# Mutating a minibinder against a Nif11 domain-containing protein

The target is a Nif11 domain-containing protein.

Target sequence: MSIIFVPPLITLLLSRESEKGSPLTEEEVNSIRDDAIAIGLDSETALAMAESRGYRDIDPENCWAEWLAFKSDK

Starting minibinder: SNYEFKSDEEAIKKFKEIIEEIKEIARKKGNKRLLEMAEEVEKLGNKSSGIFVIKTFAKAMLKLKIKDENLLETWLDDFIILFKLLSQ

Co-folded model of the target and the binder:
């Protein structure tokens, strides 16, 4: 069983930051993660979904650090 | 929070309402891609017994209030994939 966010955490964070008009704080990033919609999928289905998306989502267990890494690459 | 629908019929009604809202956003913005995606999700939802996917779709919109076009496109793409994978 694998957890998938719909919409992806990375896309939700980008959208929320755009709405805010300034960088998200760590507290805001963690709050957005905690309110995100997650579904459980068997491993085969989760893999198929990830392949169709074509990118890896943020790991919720390391959300702030991965968000910062994403932002620094831009 | 844990939003629960009182019935499958309530979830289906809300799903259809949300799809029409998205179509209206797409028409107002002139976004043909978003309109086509909303129509595809509508078609898949109408032909599917995937009540889990329908409920997940409606719950996400009700909780997250998704209005950004890029987020809507990504979100609808996820549901096109989910309907195809889980509605068998």
């Amino acid at each position: 069983m694998s957890i998938i966010f719909v919409p992806p955490l990375i896309t939700l964070l980008l959208s929320r930051e755009s709405e805010k008009g300034s960088p998200l704080t760590e507290e805001e990033v963690n709050s957005i993660r905690d309110d995100a919609i997650a579904i459980g999928l068997d491993s085969e289905t989760a893999l198929a979904m990830a392949e169709s998306r074509g990118y890896r989502d943020i790991d919720p267990e390391n959300c702030w650090a991965e968000w910062l890494a994403f932002k620094s690459d831009k | 929070s844990n939003y629960e629908f009182k019935s499958d019929e309530e979830a289906i009604k809300k799903f259809k309402e949300i799809i029409e809202e998205i179509k209206e956003i797409a028409r107002k913005k002139g976004n043909k891609r978003l309109l086509e995606m909303a129509e595809e999700v509508e078609k898949l939802g109408n032909k599917s017994s995937g009540i889990f996917v329908i409920k997940t779709f409606a719950k996400a919109m009700l909780k997250l209030k998704i209005k950004d076009e890029n987020l809507l496109e990504t979100w609808l793409d996820d549901f096109i994939i989910l309907f195809k994978l889980l509605s068998q």

Every structure and every judgement about binding here is a computational prediction, not a measurement.

## Step 1: K63L and D68I

Binder K63 hydrogen-bonds to the backbone of target D35 and packs against target D35 and I37, while binder D68 only grazes target S15. The double mutant ranks worse, so the starting design remains the reference, the best so far. L63 still touches target I37, but its side chain cannot hydrogen-bond, and binder L64 loses its hold on target R16 and I37. These losses plausibly explain the drop.

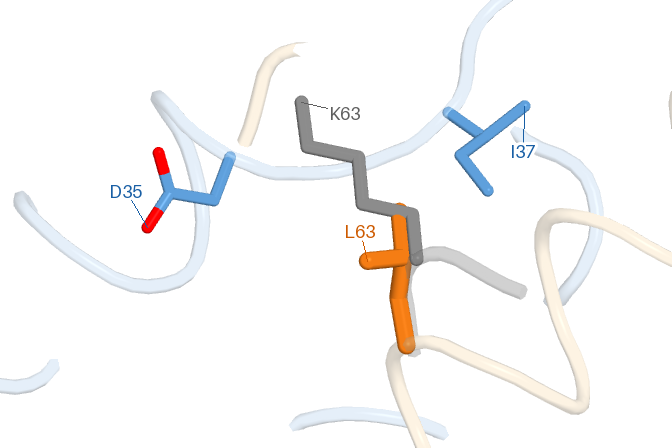
K63L beside target D35 and I37, with the old side chain in gray, the new one in orange and target residues in blue. The close-ups each come from a single predicted structure, whose polar contacts are dashed; a bond that most other predictions lack is treated as absent in the text.

## Step 2: K55E and I66L

Binder K55 has no steady contact with the target, and I66, in a loop, rests on target P7. The modelled interaction gets stronger, and both mutations are kept. L66 still rests on that proline and E55 stays clear of the target, so the contacts offer no explanation.

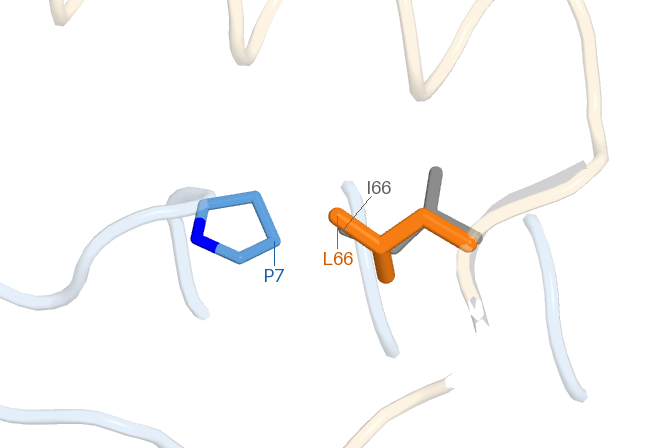
I66L next to target P7.

## Step 3: K47E and K84N

Neither binder lysine touches the target steadily. Replacing them is predicted to be advantageous, and this design becomes the reference. The new residues make no steady contact either, though packing around target V6 and P7 rearranges. The benefit may be indirect, perhaps because less positive charge suits the binder's fold.

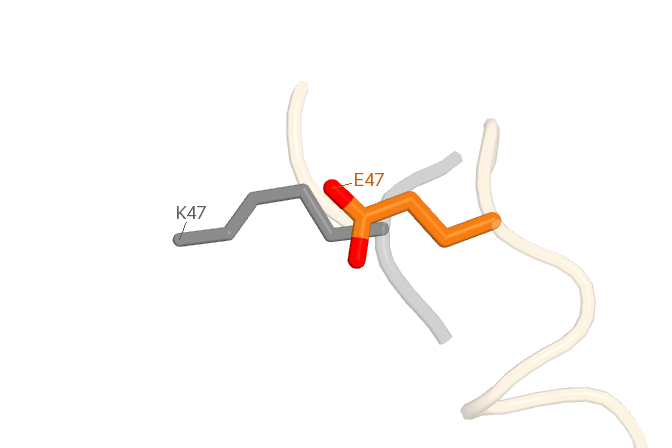
K47E, with no target residue close enough to be drawn.

## Step 4: K65N and D77R

Binder K65, in the loop after helix 3, and D77, in helix 4, both lack steady target contacts. The pair ranks far worse and is dropped. R77 gains a hydrogen bond to the backbone of target S52, and N65 brushes target S15 and E19. However, binder L64 lets go of target R16 and I37, which may outweigh those gains.

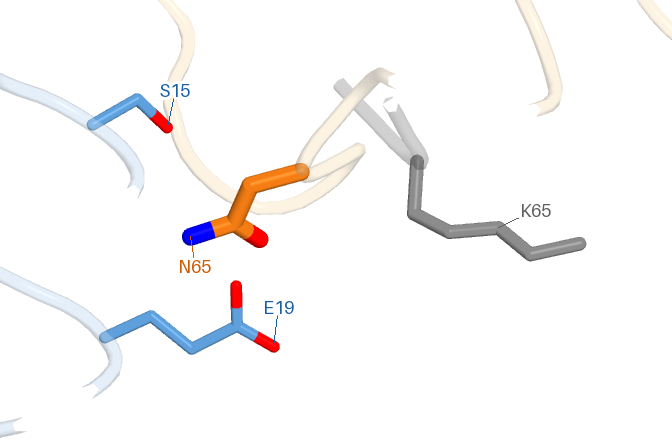
K65N near target S15 and E19, with the old binder laid onto the new pose.

## Step 5: E36K, G45A, G50E and L64N

Of these binder residues, only L64 engages the target, packing on I37 and hydrogen-bonding through its own backbone to R16. The result is a much poorer predicted binder, and the reference stands. N64 touches target L12 but makes neither former contact. A polar amide probably suits this hydrophobic spot badly, although the other mutations may contribute.

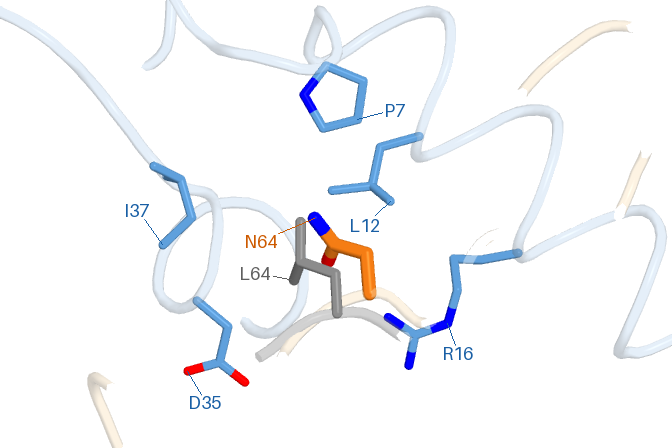
L64N among target P7, L12, R16, D35 and I37.

## Step 6: G50E

Binder G50 lies in a loop and has no steady target contact. On its own, G50E ranks higher and is carried forward, so it was probably not the problem in step 5. E50 stays off the target, but binder W75 now packs on target V6 and P7, and binder D78 on target V6. Replacing a flexible glycine may steady the loop and help seat the helices.

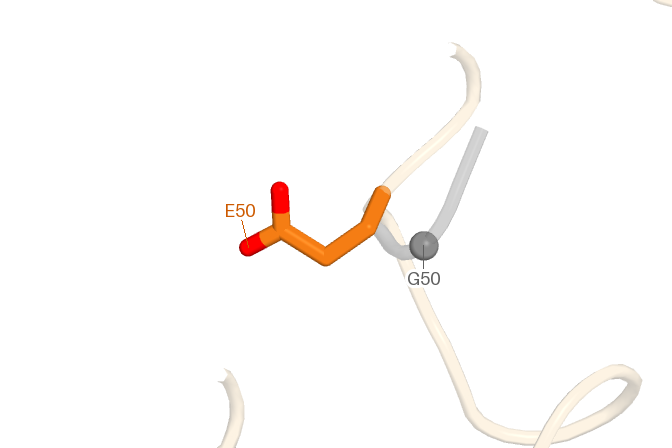
G50E, with the old binder laid onto the new pose and no target residue close enough to be drawn.

## Step 7: M61Y, K65N, D77R and L82D

Binder L82 packs against target L41 and M49, whereas M61, K65 and D77 have no steady partners. Together the mutations make the modelled interaction stronger, giving a new reference.

The pose shifts, moving binder T56 and A60 from target I39 and I37 toward target V6 and P7. D82 still touches target M49 and forms a salt bridge with target R53, whose backbone accepts a hydrogen bond from binder R77. N65 packs on target E19 and bonds through its backbone to target S15, while Y61 makes no steady contact.

K65N and D77R fared badly in step 4, so their value seems to depend on context. The salt bridge may anchor a pose that suits them, but no single mutation can be credited.

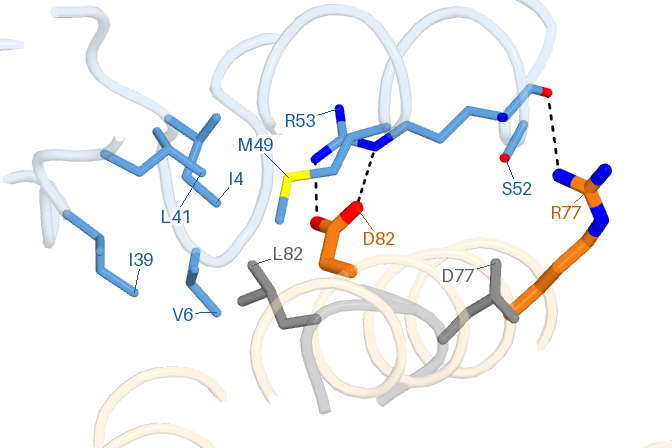
L82D and D77R with target residues including L41, M49, S52 and R53.

## Step 8: N2D and F52V

Binder N2 grazes target D35 and I37, and F52, in helix 3, packs on target I39. This variant ranks lower and is set aside. Valine appears too short to maintain the hydrophobic contact, and D2 puts a negative charge near the acidic target D35. Either could be responsible.

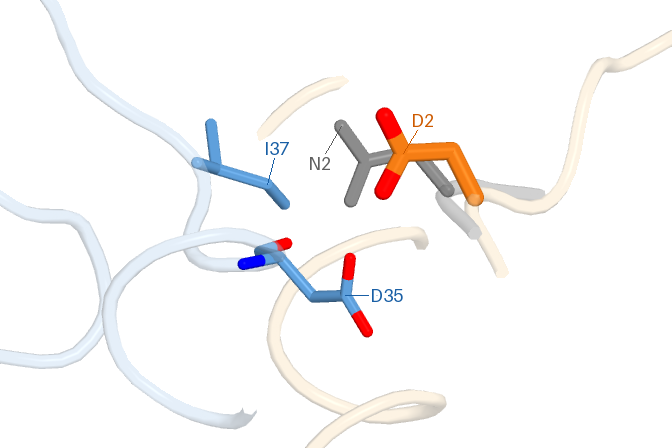
N2D near target D35 and I37.

## Step 9: L85M

Binder L85, near the end of helix 4, sits against target A48 and M49. Methionine here is predicted to be damaging, so leucine stays. M85 touches the same residues; its more flexible chain may simply fit less snugly or cost more to hold in place.

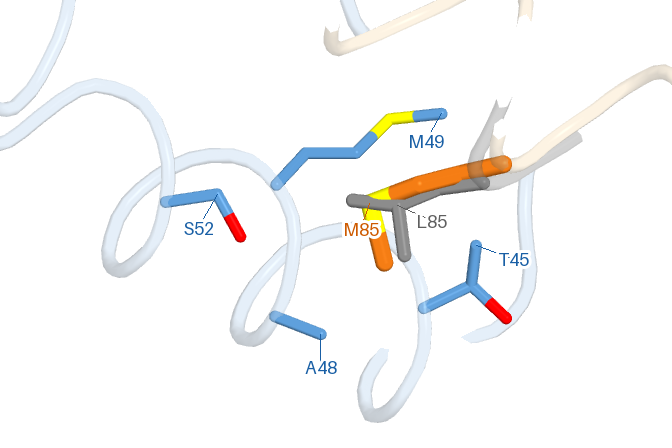
L85M facing target T45, A48, M49 and S52.

## Step 10: S1L

The binder's N-terminal S1 makes only glancing contact with target D35. The mutant ranks worse, leaving the reference unchanged. L1 does gain a hydrogen bond from its backbone to target D35, so the contacts do not explain the decline. An extra bond is no guarantee of a better design.

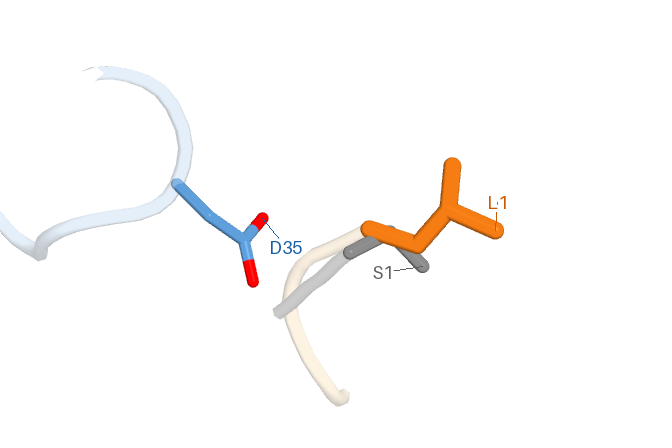
S1L beside target D35.

## Step 11: L64F, L71N, R77Y and D82E

Binder L64 now packs on target P7, T11 and L12, and binder L71 on target T11, L14 and S15. Binder R77 and D82 both engage target R53. The modelled interaction gets much weaker, and nothing is kept.

F64 spreads toward target D35, A36 and I37, while binder K63 and N65 lose their backbone bonds to target R16 and S15. N71 trades most of its packing for a hydrogen bond to target S15, and Y77 loses the arginine's hydrogen bond. E82 preserves the salt bridge, so the cause probably lies among the other changes.

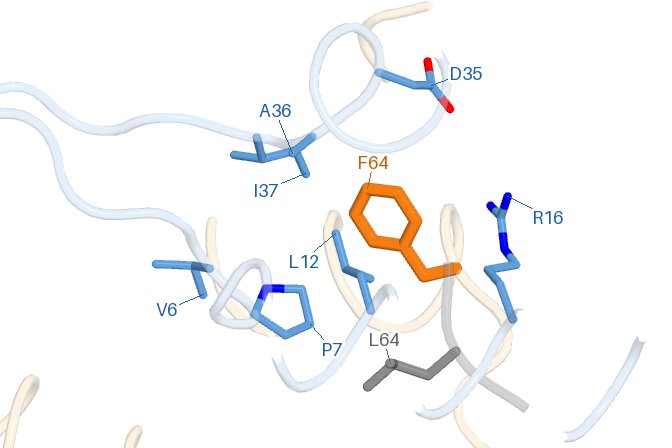
L64F among target residues including P7, L12, D35, A36 and I37.

## Step 12: W75M and I81M

In binder helix 4, W75 packs on target P7 and I81 on target S52 and R53. The double mutant ranks far lower and is discarded. M75 only skims the proline, and M81 retains just target S52. Aromatic rings stack well on proline, so losing the tryptophan is a plausible cost, though it is not tested alone.

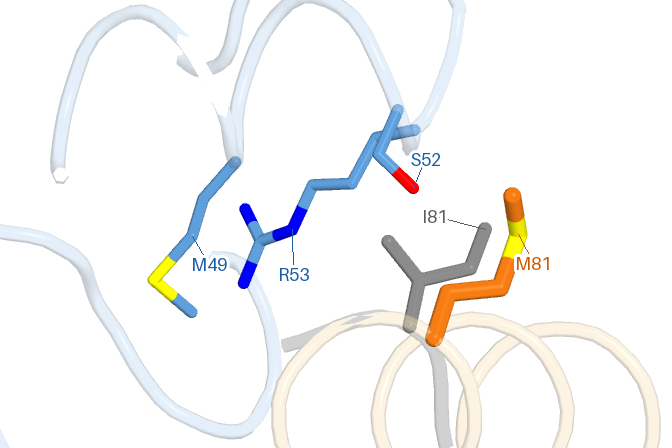
I81M beside target M49, S52 and R53.

## Step 13: N2Y, K63F, D82I and L86W

Binder N2 and K63 lie by target D35 and I37, with K63 hydrogen-bonding to target D35 and R16. Binder D82 pairs with target R53, and binder L86 touches target M49. The combination is a poorer predicted binder and is not adopted.

The pose shifts, taking binder T56 and A60 off target V6 and P7. Y2 makes no steady contact, and W86 reaches target L41 and T45. F63 and I82 still pack, but the hydrogen bonds and salt bridge are gone, which may be what lets the binder slide.

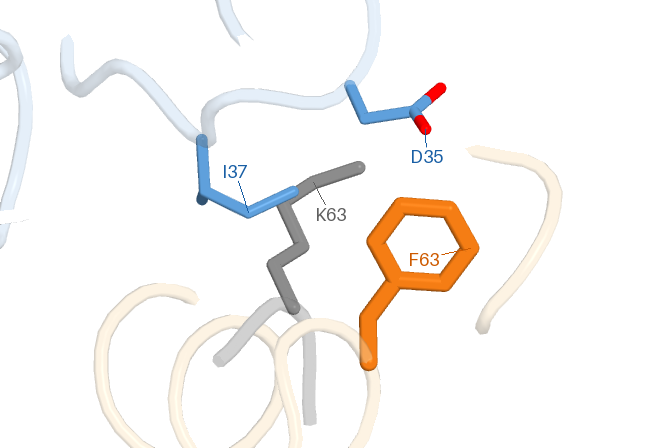
K63F by target D35 and I37, with the old binder laid onto the new pose.

## Step 14: K63Y, L64Y, F79Y and L85A

Binder K63 bonds to target D35 and R16, and L64 covers target P7, T11 and L12. Binder F79 rests on target V6, and L85 on target A48 and M49. This set is predicted to be highly damaging, and the reference holds. Y64 gains a hydrogen bond to the backbone of target I37, but Y63 loses the lysine's bonds, and Y79 and A85 hardly reach the target. The combined losses probably swamp the gain.

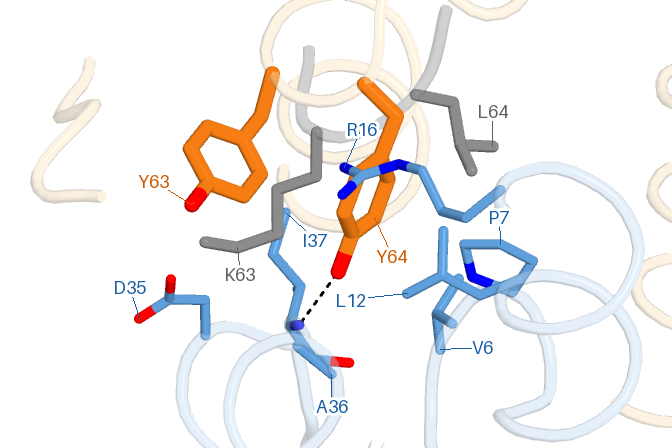
L64Y and K63Y near target P7, L12, R16, D35 and I37, with the old binder laid onto the new pose.

## Step 15: L64M and F79E

Binder L64 and F79 both meet the target's nonpolar N-terminal stretch, at P7, T11 and L12 and at V6, respectively. The variant ranks far worse and is dropped. M64 keeps target P7 but exchanges its other partners for target S15, and binder N65 disengages. E79 makes no steady contact, consistent with a carboxylate being a poor neighbour for valine.

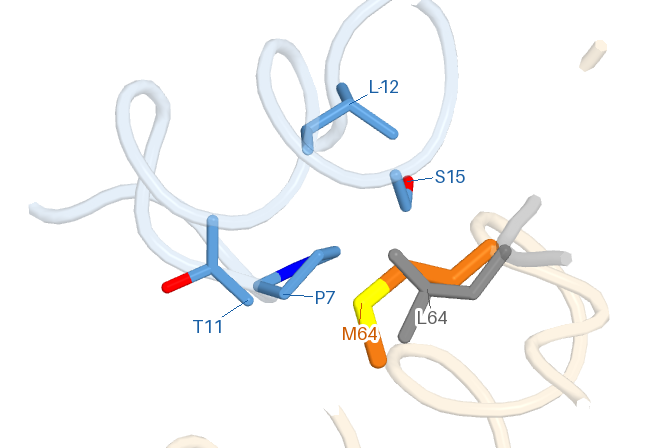
L64M beside target P7, T11, L12 and S15.

## Step 16: L64Y and D82L

Binder L64 lies against target P7, T11 and L12, while D82 holds the salt bridge to target R53. The modelled interaction becomes much weaker, so both residues stay as they were. Y64 again bonds to the backbone of target I37, and L82 regains target L41. The salt bridge disappears, and helix 3 slides back toward target I37 and I39. As in step 13, a hydrophobic residue at binder position 82 accompanies a changed pose, supporting an anchoring role for the acid.

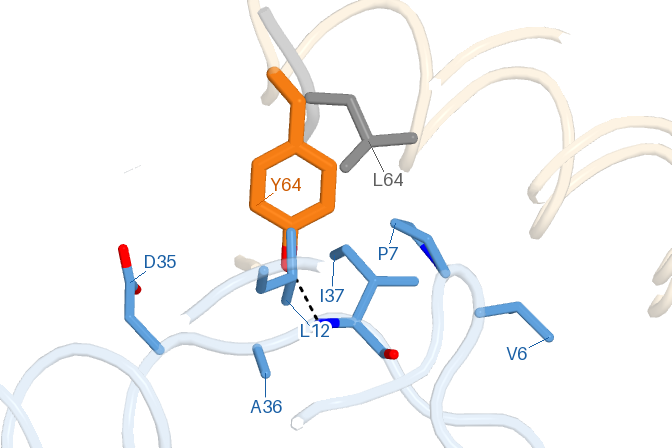
L64Y near target P7, L12 and I37, with the old binder laid onto the new pose.

## Step 17: L71I and I81A

Binder L71 contacts target T11, L14 and S15, and binder I81 contacts target S52 and R53. These mutations give a much poorer predicted binder and are not kept. I71 loses target T11, and A81 loses target R53. Both sites seem sensitive to shape: isoleucine branches closer to the backbone than leucine, and alanine has little reach.

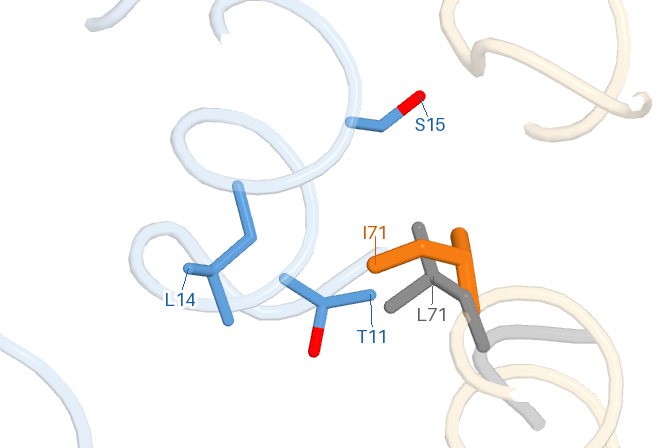
L71I facing target T11, L14 and S15.

## Step 18: F79Y and F83S

Binder F79 and F83, one helical turn apart, both pack on target V6. The pair ranks far lower, and the reference is retained. Neither Y79 nor S83 holds a steady contact, and binder T56 also leaves that valine. A hydrophobic pocket around it has probably come apart.

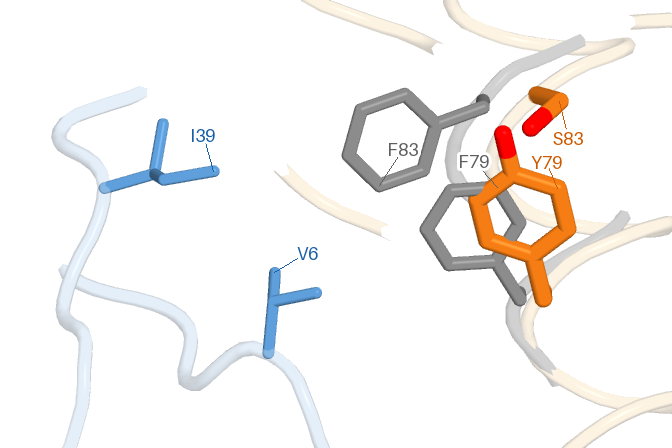
F83S and F79Y near target V6 and I39.

## Step 19: L64A and F83R

Binder L64 packs on target P7, T11 and L12, and binder F83 on target V6. The change is predicted to be damaging and is left out. A64 reaches only the proline, R83 has no steady partner, and binder N65 loses its bond to target S15. Reduced hydrophobic packing is the likely cost.

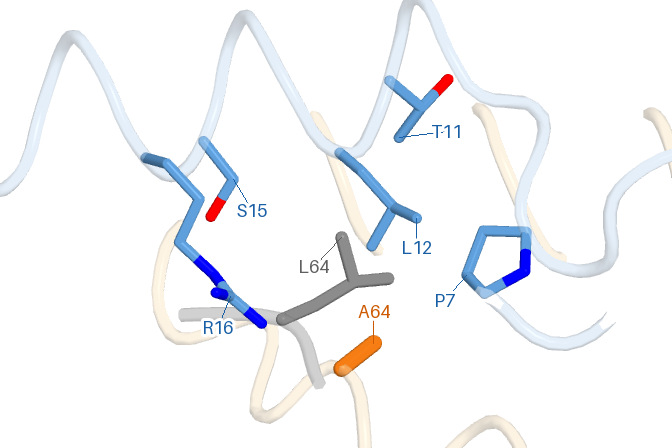
L64A among target P7, T11, L12, S15 and R16.

## The final design

The best design comes from step 7 and ranks far better than the start, with a confidently predicted interface. It carries K47E, G50E, K55E, M61Y, K65N, I66L, D77R, L82D and K84N.

Final sequence: SNYEFKSDEEAIKKFKEIIEEIKEIARKKGNKRLLEMAEEVEKLGNESSEIFVIETFAKAYLKLNLKDENLLETWLRDFIIDFNLLSQ

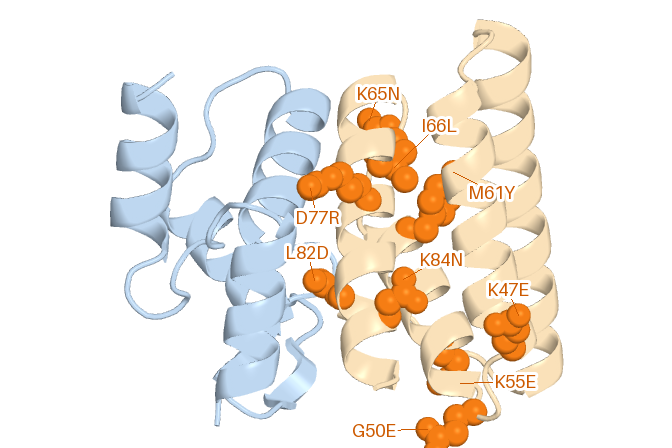
The final complex, with the target in pale blue, the binder in pale orange and side chains that differ from the start as orange spheres.

## What this target wants

The predictions favor close, largely hydrophobic packing on target V6, P7, T11, L12 and L14. Binder T56, A60, F79 and F83 surround the valine, W75 lies on the proline, and L64 and L71 fit the adjoining helix. Binder F52 covers target I39, I81 meets target S52 and R53, and L85 and L86 pack on target M49.

Around this packing, they favor specific polar partners: an acid at binder 82 for target R53, lysine at 63 for the backbone of target D35 and, in this pose, N65 by target S15 and R77 by the backbone of target R53. Glutamate at binder 50 helps without touching the target.

The models argue against making binder 63 or 82 hydrophobic, resizing L64 or I81, putting polar groups at 79 or 83, and using methionine at 85. Of these, only L85M was tested alone, so the other cautions rest on patterns across combined mutations.